# Fitting a minibinder to a DUF5615 protein

A phenylalanine at the end of a helix marks the binding site on the target, a DUF5615 domain-containing protein from Lewinellaceae. With a neighboring leucine and isoleucine, it forms a hydrophobic patch, and the target's C-terminal tail offers a second surface. Every structure and outcome described here is computed, not measured.

Target sequence: MKFLVDTQLPFKLAVALRRMGFEASHTTDYKNGHLLDDEKIREIAIENQQVIITKDADFFNAYILFGAPPKVLYLTFGNISNKALLTYFQDHFEAIYDLFDADSEIIELSRAGYADRTLST

Starting 70-residue minibinder: SLAESLRLILRAAGMSEASVESFARAFERARRDSRYREELRREERGARRFFEAKGLERGFERLERILARL

Predicted complex (target, then binder):
Amino acid sequence: MKFLVDTQLPFKLAVALRRMGFEASHTTDYKNGHLLDDEKIREIAIENQQVIITKDADFFNAYILFGAPPKVLYLTFGNISNKALLTYFQDHFEAIYDLFDADSEIIELSRAGYADRTLST
Amino acid sequence: SLAESLRLILRAAGMSEASVESFARAFERARRDSRYREELRREERGARRFFEAKGLERGFERLERILARL
């Protein structure tokens, strides 16, 4: 299972996920990746079978409207330091991974922990 | 629930809360009583036009799957 960290999130998050043993990239790994719009990022994630990690509500809304693929890890921390962000991932990411592996499509991660938001259809 | 999924899809498309609740109410009534299915079809036609005007035809397909569960 592969992950794509959105432009607005720190590159070090992708590095931390790799150190934890997960396959992760950042949009800036692509040429001119910082210029990719949300639709292009979704296209890349579909093509490469990647779960998108993002704090942008547009990806959440696109999931609601169009479904998976792509699957989405949606972050709703608000203002958060990189250090605190990495700690939340260290604490929760294995459980989140297991949910995606069990066919969950969208998971919200917040200061309250994680929640499965997969739509009933 | 299916009604909550329907609300989320309609909100994501940008429909007003009044329109979202009108649709959801028609859906819940039509689930319990087939006499309300024509009211639901009117709501569906209005939502389809709204989605089409926004270029969201693919998003309307998810809504149609929920409606097919009736």

The binder approaches with two helices. From helix 1, I9 and A12 meet the target patch (I64, L65 and F66), while L2, S5, L8 and I9 reach the target tail (L119, S120 and T121). From helix 4, R58 and R62 meet the patch, and I66 and R69 the tail. Each design is made from, and compared with, the best one so far, called the parent.

## Design 1: S5T

Binder S5 hydrogen-bonds to the backbone of target S120, and S5T adds a methyl group beside its hydroxyl. The mutation is computed to be unfavorable and is dropped. T5 rests against target L119 but lacks the hydrogen bond. Binder L2, L8 and I9 also lose their tail contacts, which may outweigh several new contacts around the patch.

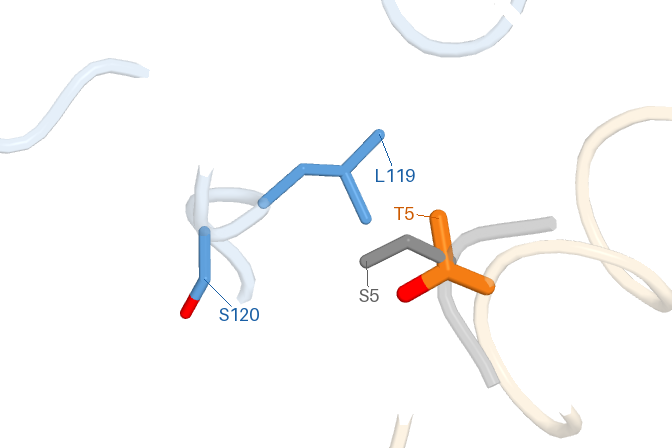
S5T is shown with the old side chain in gray, the new one in orange, and target L119 and S120 in blue. These views use one predicted model apiece and draw its polar contacts as dashes; the text goes by what most predictions agree on, which may be fewer bonds.

## Design 2: I66L

In helix 4, I66L replaces an isoleucine that lies against target T121. The design is less likely to bind, by the model, so the parent stands. The leucine only grazes target S120, although binder L8 gains contact with target I64. Since the two isomers are the same size, the placement of the branch probably matters.

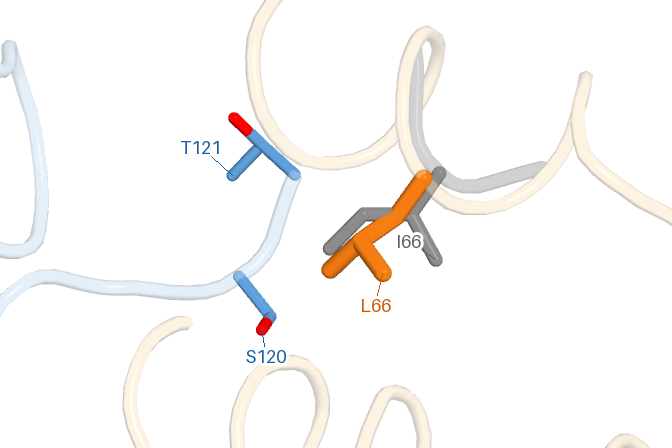
I66L is shown with target S120 and T121.

## Design 3: S22R and Y36G

S22R in helix 2 and Y36G in helix 3 alter residues with no consistent target contact. The pair is computed to be about neutral and is not kept. Neither new residue engages the target, which may explain why such large chemical changes matter so little.

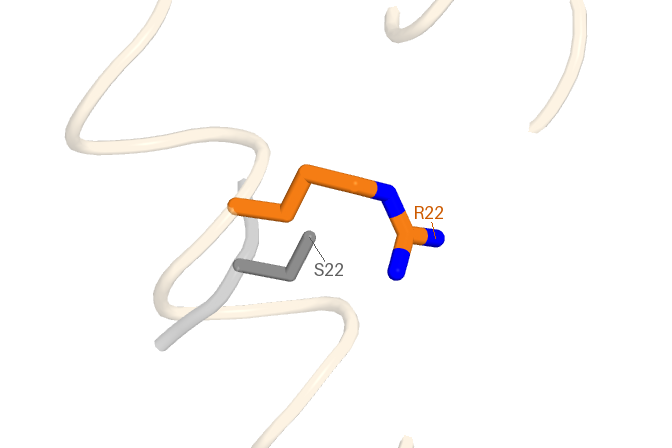
S22R is shown, with no target residue near enough to draw.

## Design 4: R58A and R69F

R58A shortens an arginine that lies against target F66, and R69F replaces one that hydrogen-bonds to the backbone of target T121. By the model, this design is far less likely to bind, and both arginines stay. The binder can no longer be placed reliably. Helix 4 may have lost its hold on patch and tail together, though either mutation could be responsible.

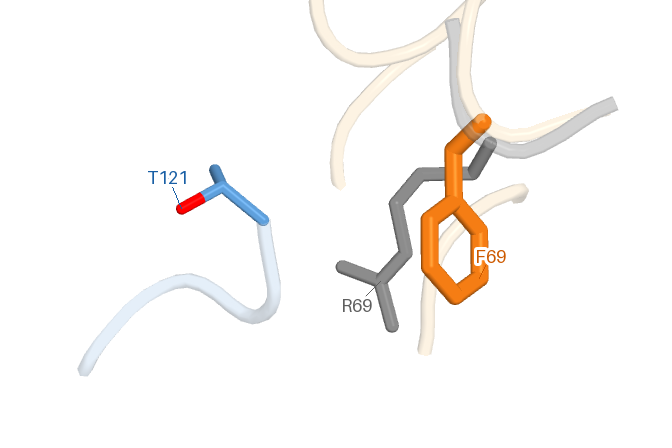
R69F is overlaid on the parent's pose beside target T121.

## Design 5: L2I and G59A

L2I changes a helix 1 leucine that contacts target T121, while G59A adds a methyl group where helix 4 only brushes target L65 and F66. Together they are computed to be favorable, and this design becomes the parent.

A59 now sits against both patch residues, I2 lightly touches target S120, and binder R69 gains packing with target T121. Alanine plausibly fills a small gap and steadies the helix better than glycine, but its contribution cannot be separated from that of L2I.

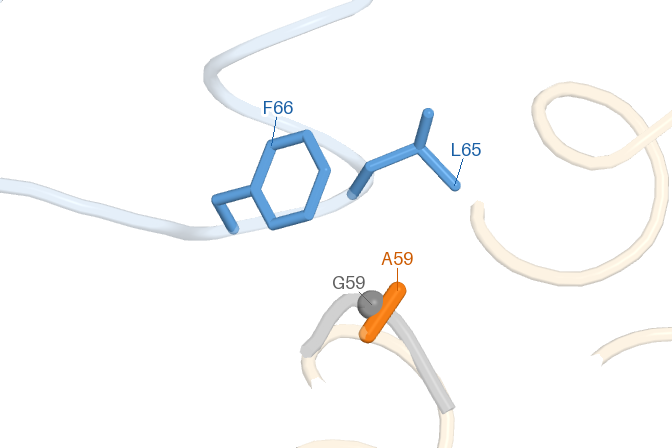
G59A is shown with target L65 and F66.

## Design 6: I9T

Binder I9 bridges target I64 and L119, and I9T makes it smaller and more polar. The result is far less likely to bind, by the model, and is discarded. No dependable binding arrangement emerges. Threonine keeps the branch near the backbone but probably offers too little hydrophobic surface for these two neighbors.

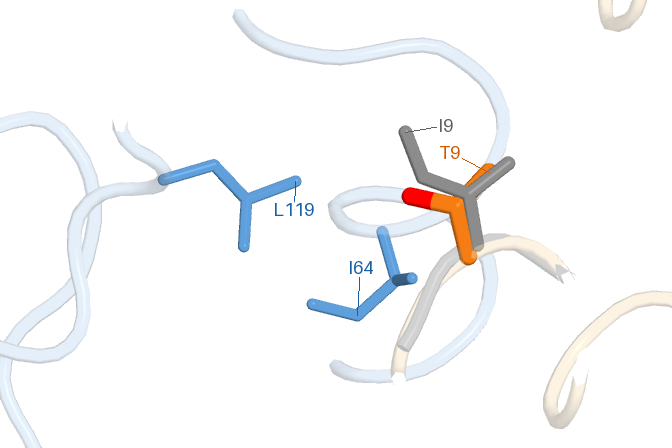
I9T is overlaid on the parent's pose with target I64 and L119.

## Design 7: E61R

E61R reverses the charge of a helix 4 residue that makes no lasting target contact. The design is about as likely to bind as the parent, by the model, and the parent is retained. The arginine also stays clear of the target, suggesting that charge matters little here. Binder L8 loses contact with target L119 at no evident cost.

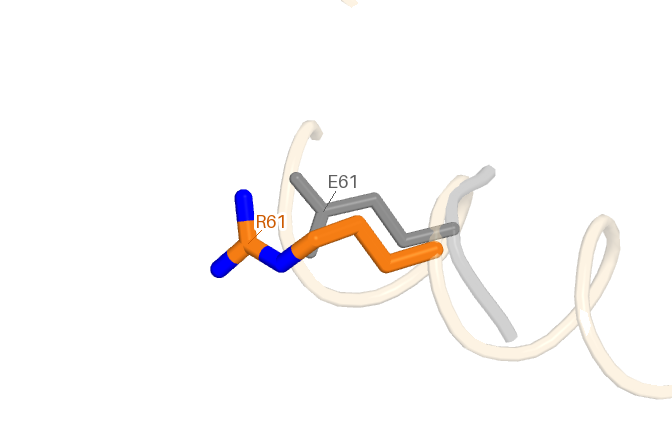
E61R is shown, with no target residue within drawing range.

## Design 8: S5T and S19Q

Binder S5 now touches target L119 as well as bonding to the S120 backbone. S5T is combined here with S19Q, at a helix 2 position off the interface. The combination is computed to be favorable, and both mutations pass into the new parent.

This time T5 keeps the hydrogen bond and nestles against target L119 and S120, while Q19 makes no regular contact. Binder I2 gains packing on target T121, although L8, I9 and R69 lose packing on the tail. The contrast with design 1 suggests that threonine suits this position when the bond survives, but an indirect effect of S19Q remains possible.

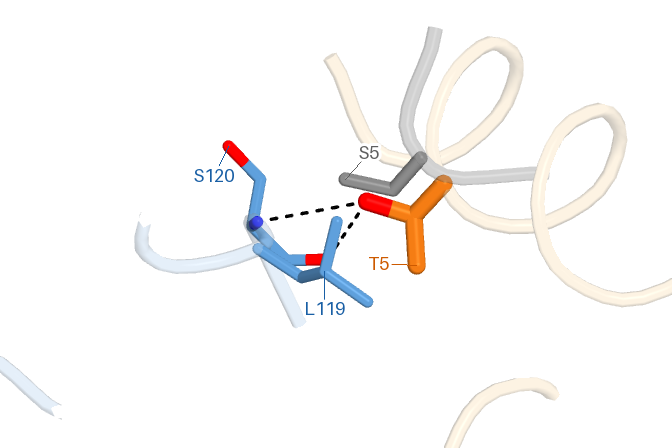
S5T is shown beside target L119 and S120.

## Design 9: R58K and A59G

R58K exchanges the arginine on target F66 for lysine, and A59G removes the methyl group facing target L65 and F66. By the model, binding becomes less likely, so neither is kept. K58 still lies against the ring, whereas G59 scarcely reaches either residue. The missing methyl is a reasonable explanation, though the lysine may share the blame.

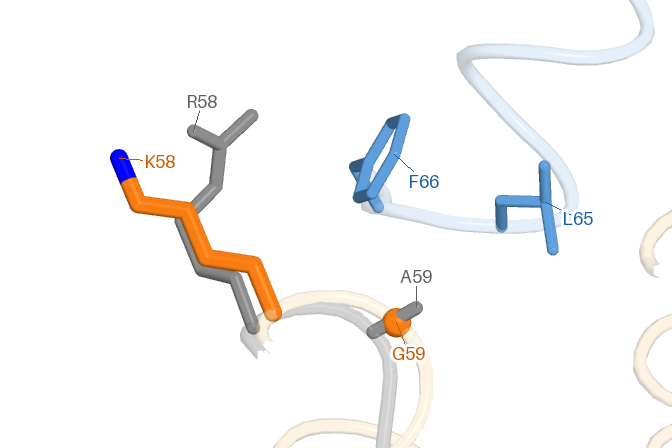
R58K and A59G are shown with target L65 and F66.

## Design 10: I9L and R62F

I9L reshapes the side chain on target I64. R62F replaces a helix 4 arginine that hydrogen-bonds to the target I64 backbone and lies across F66 and G67. The pair is computed to be strongly unfavorable and is rejected. The model finds no convincing placement for the binder. Phenylalanine cannot supply the arginine's hydrogen bond, but the change at position 9 could also account for the loss.

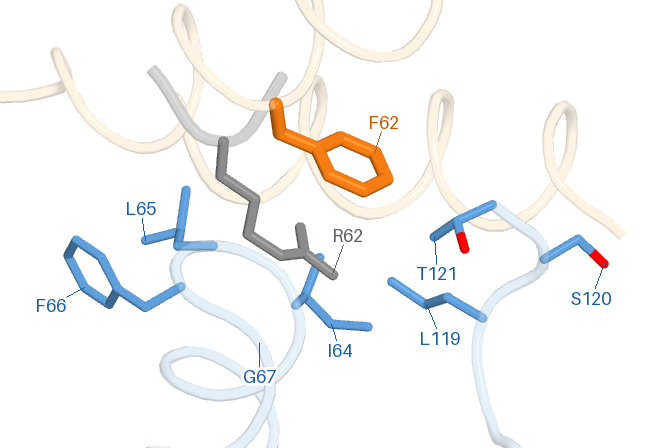
R62F is overlaid on the parent's pose with target I64 to G67 and L119 to T121.

## Design 11: I9M and A13E

I9M puts a flexible methionine at the contact with target I64, and A13E introduces a charge where helix 1 skims target L65. This design is much less likely to bind, by the model, leaving the parent in place. Its position on the target is uncertain. Methionine may fit poorly, glutamate may be costly beside a hydrophobic patch, or both.

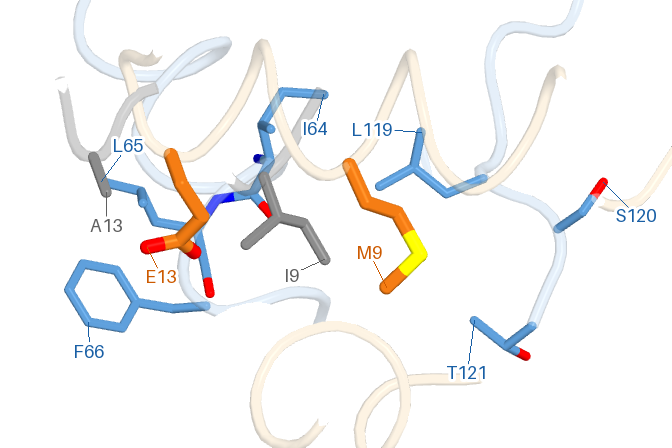
I9M and A13E are overlaid on the parent's pose with target I64 to F66 and L119 to T121.

## Design 12: T5I and G46A

Binder T5 contacts target L119 and S120 and bonds to the latter's backbone. T5I removes its hydroxyl, while G46A changes a helix 3 residue outside the interface. The mutations are computed to be unfavorable and are set aside. I5 retains only the contact with target L119. As in design 1, the lost hydrogen bond is a likely cause, although G46A is not tested separately.

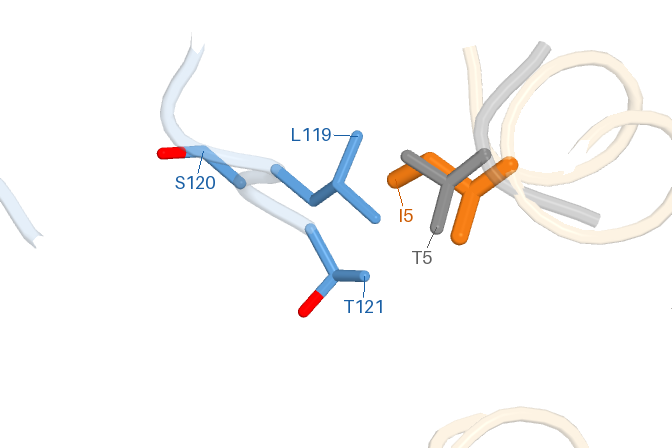
T5I is shown with target L119, S120 and T121.

## Design 13: I9L

I9L now appears alone, at the binder's contact with target I64. By the model, the design is far less likely to bind, and isoleucine stays. L9 still meets target I64, as L8 now does, but binder I2 and I66 lose target T121, and T5 loses its packing on target S120. Moving one branch apparently disturbs the fit against the tail. The large loss in design 10 therefore need not come from R62F.

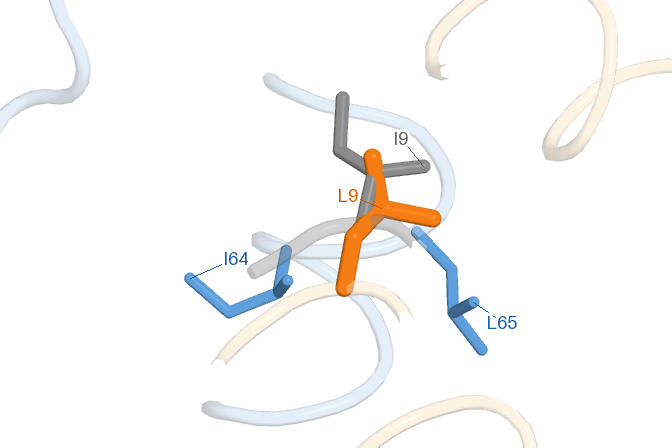
I9L is shown with target I64 and L65.

## Design 14: I2N

Binder I2 rests on target T121, and I2N substitutes a polar amide. The mutation is computed to be highly unfavorable and is not carried forward. N2 finds no stable contact, and binder T5 loses its packing on target S120. A hydrophobic residue here probably helps hold the start of helix 1 against the tail.

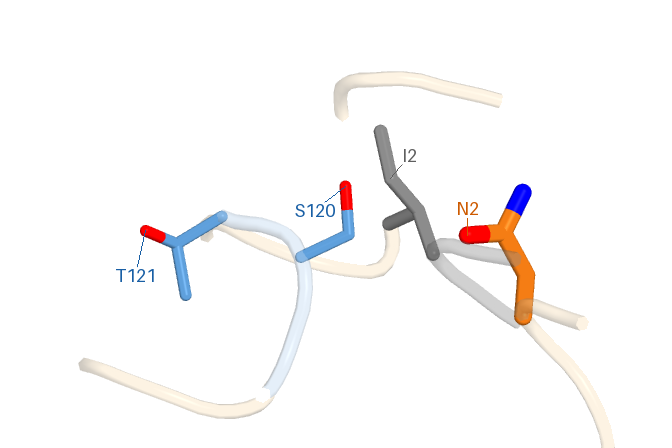
I2N is shown with target S120 and T121.

## Design 15: L56D and R62K

L56D places an acid where helix 4 grazes target F66. R62K changes the arginine that bonds to the target I64 backbone and covers F66 and G67. Binding is much less likely, by the model, so the parent is unchanged. No reliable complex is predicted. Lysine may not reproduce the reach and flat bonding group of arginine, and aspartate may destabilize the helix or sit badly near the ring.

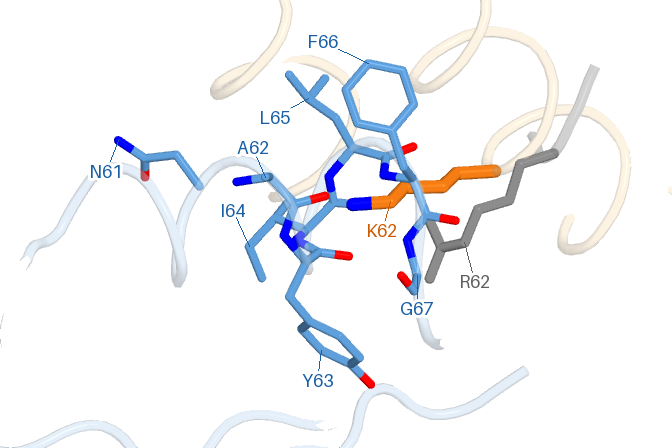
R62K is overlaid on the parent's pose with target N61 to G67.

## Design 16: A12V

Binder A12 contacts target I64 and L65, and A12V enlarges it by two methyl groups. The design is more likely to bind, by the model, and becomes the parent. V12 keeps both contacts and also reaches target N61, suggesting that it fills spare room along the target helix.

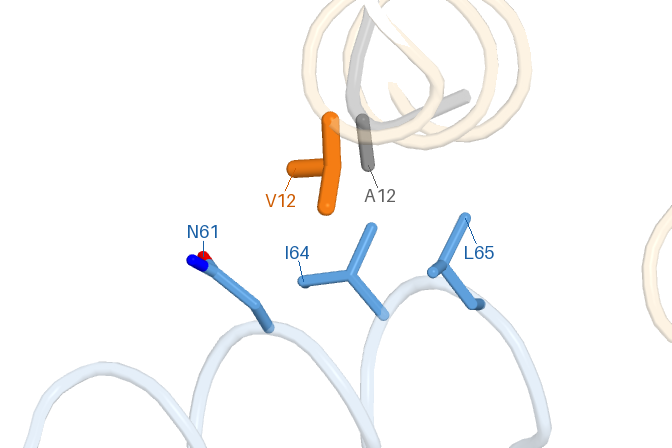
A12V is shown with target N61, I64 and L65.

## Design 17: S1G and A59G

S1G trims the binder's first residue, which only brushes target S120, and A59G removes the methyl group on target L65 and F66. The pair is computed to be unfavorable and is dropped. G1 has the same faint contact as serine, while G59 nearly loses touch with the patch. This echoes design 9 and points toward position 59, though neither design isolates it.

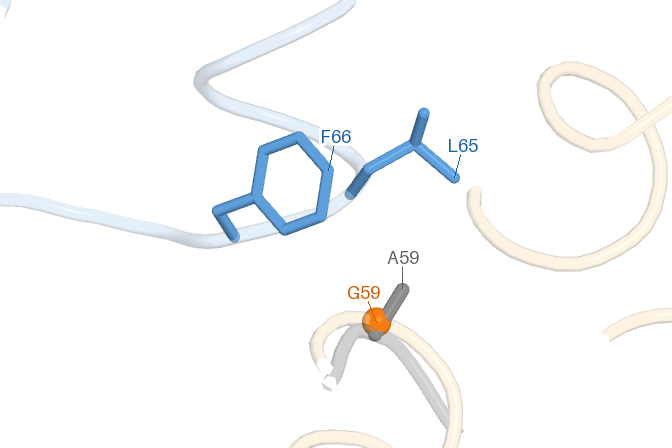
A59G is shown with target L65 and F66.

## The final design: L2I, S5T, A12V, S19Q and G59A

Design 16 is the best overall. By the model, it is far more likely to bind than the starting design, and its interface is predicted with confidence.

Final sequence: SIAETLRLILRVAGMSEAQVESFARAFERARRDSRYREELRREERGARRFFEAKGLERAFERLERILARL

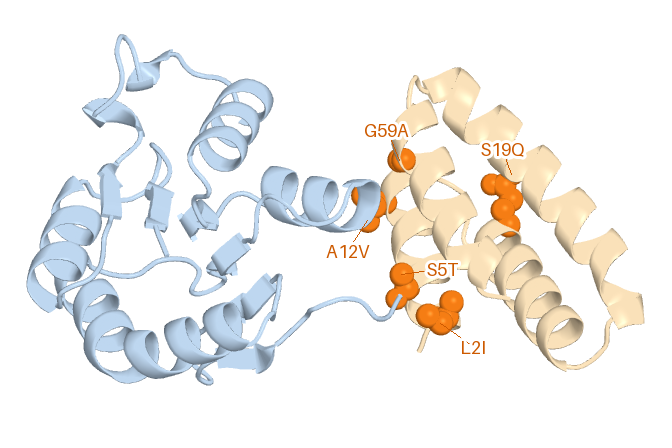
The final complex shows the target in pale blue, the binder in pale orange, and side chains that differ from the start as orange spheres.

## What this target wants from a binder

The predictions favor a binder that holds the hydrophobic patch and the tail together. On helix 1, they favor isoleucine at position 9 against target I64, where both leucine and threonine are very costly, and valine over alanine at position 12. Toward the tail, they favor a hydrophobic residue at position 2 and a small hydroxyl-bearing residue at position 5 that bonds to the target S120 backbone.

On helix 4, the predictions favor isoleucine over leucine at position 66, against target T121. The preferred designs also surround target F66 with binder R58, A59 and R62, the last bonding to the target I64 backbone. Evidence for these three comes only from paired mutations, and R58 lies close to the like charge of target R42, so it may not be ideal.

The changes to avoid, by the model, are polar replacements at hydrophobic contacts, loss of hydrogen bonds to the target backbone, and probably glycine at position 59. The tested changes at binder positions 22, 36 and 61, away from the interface, make little difference. Within the interface, even exchanging isoleucine for leucine can lower the predicted chance of binding.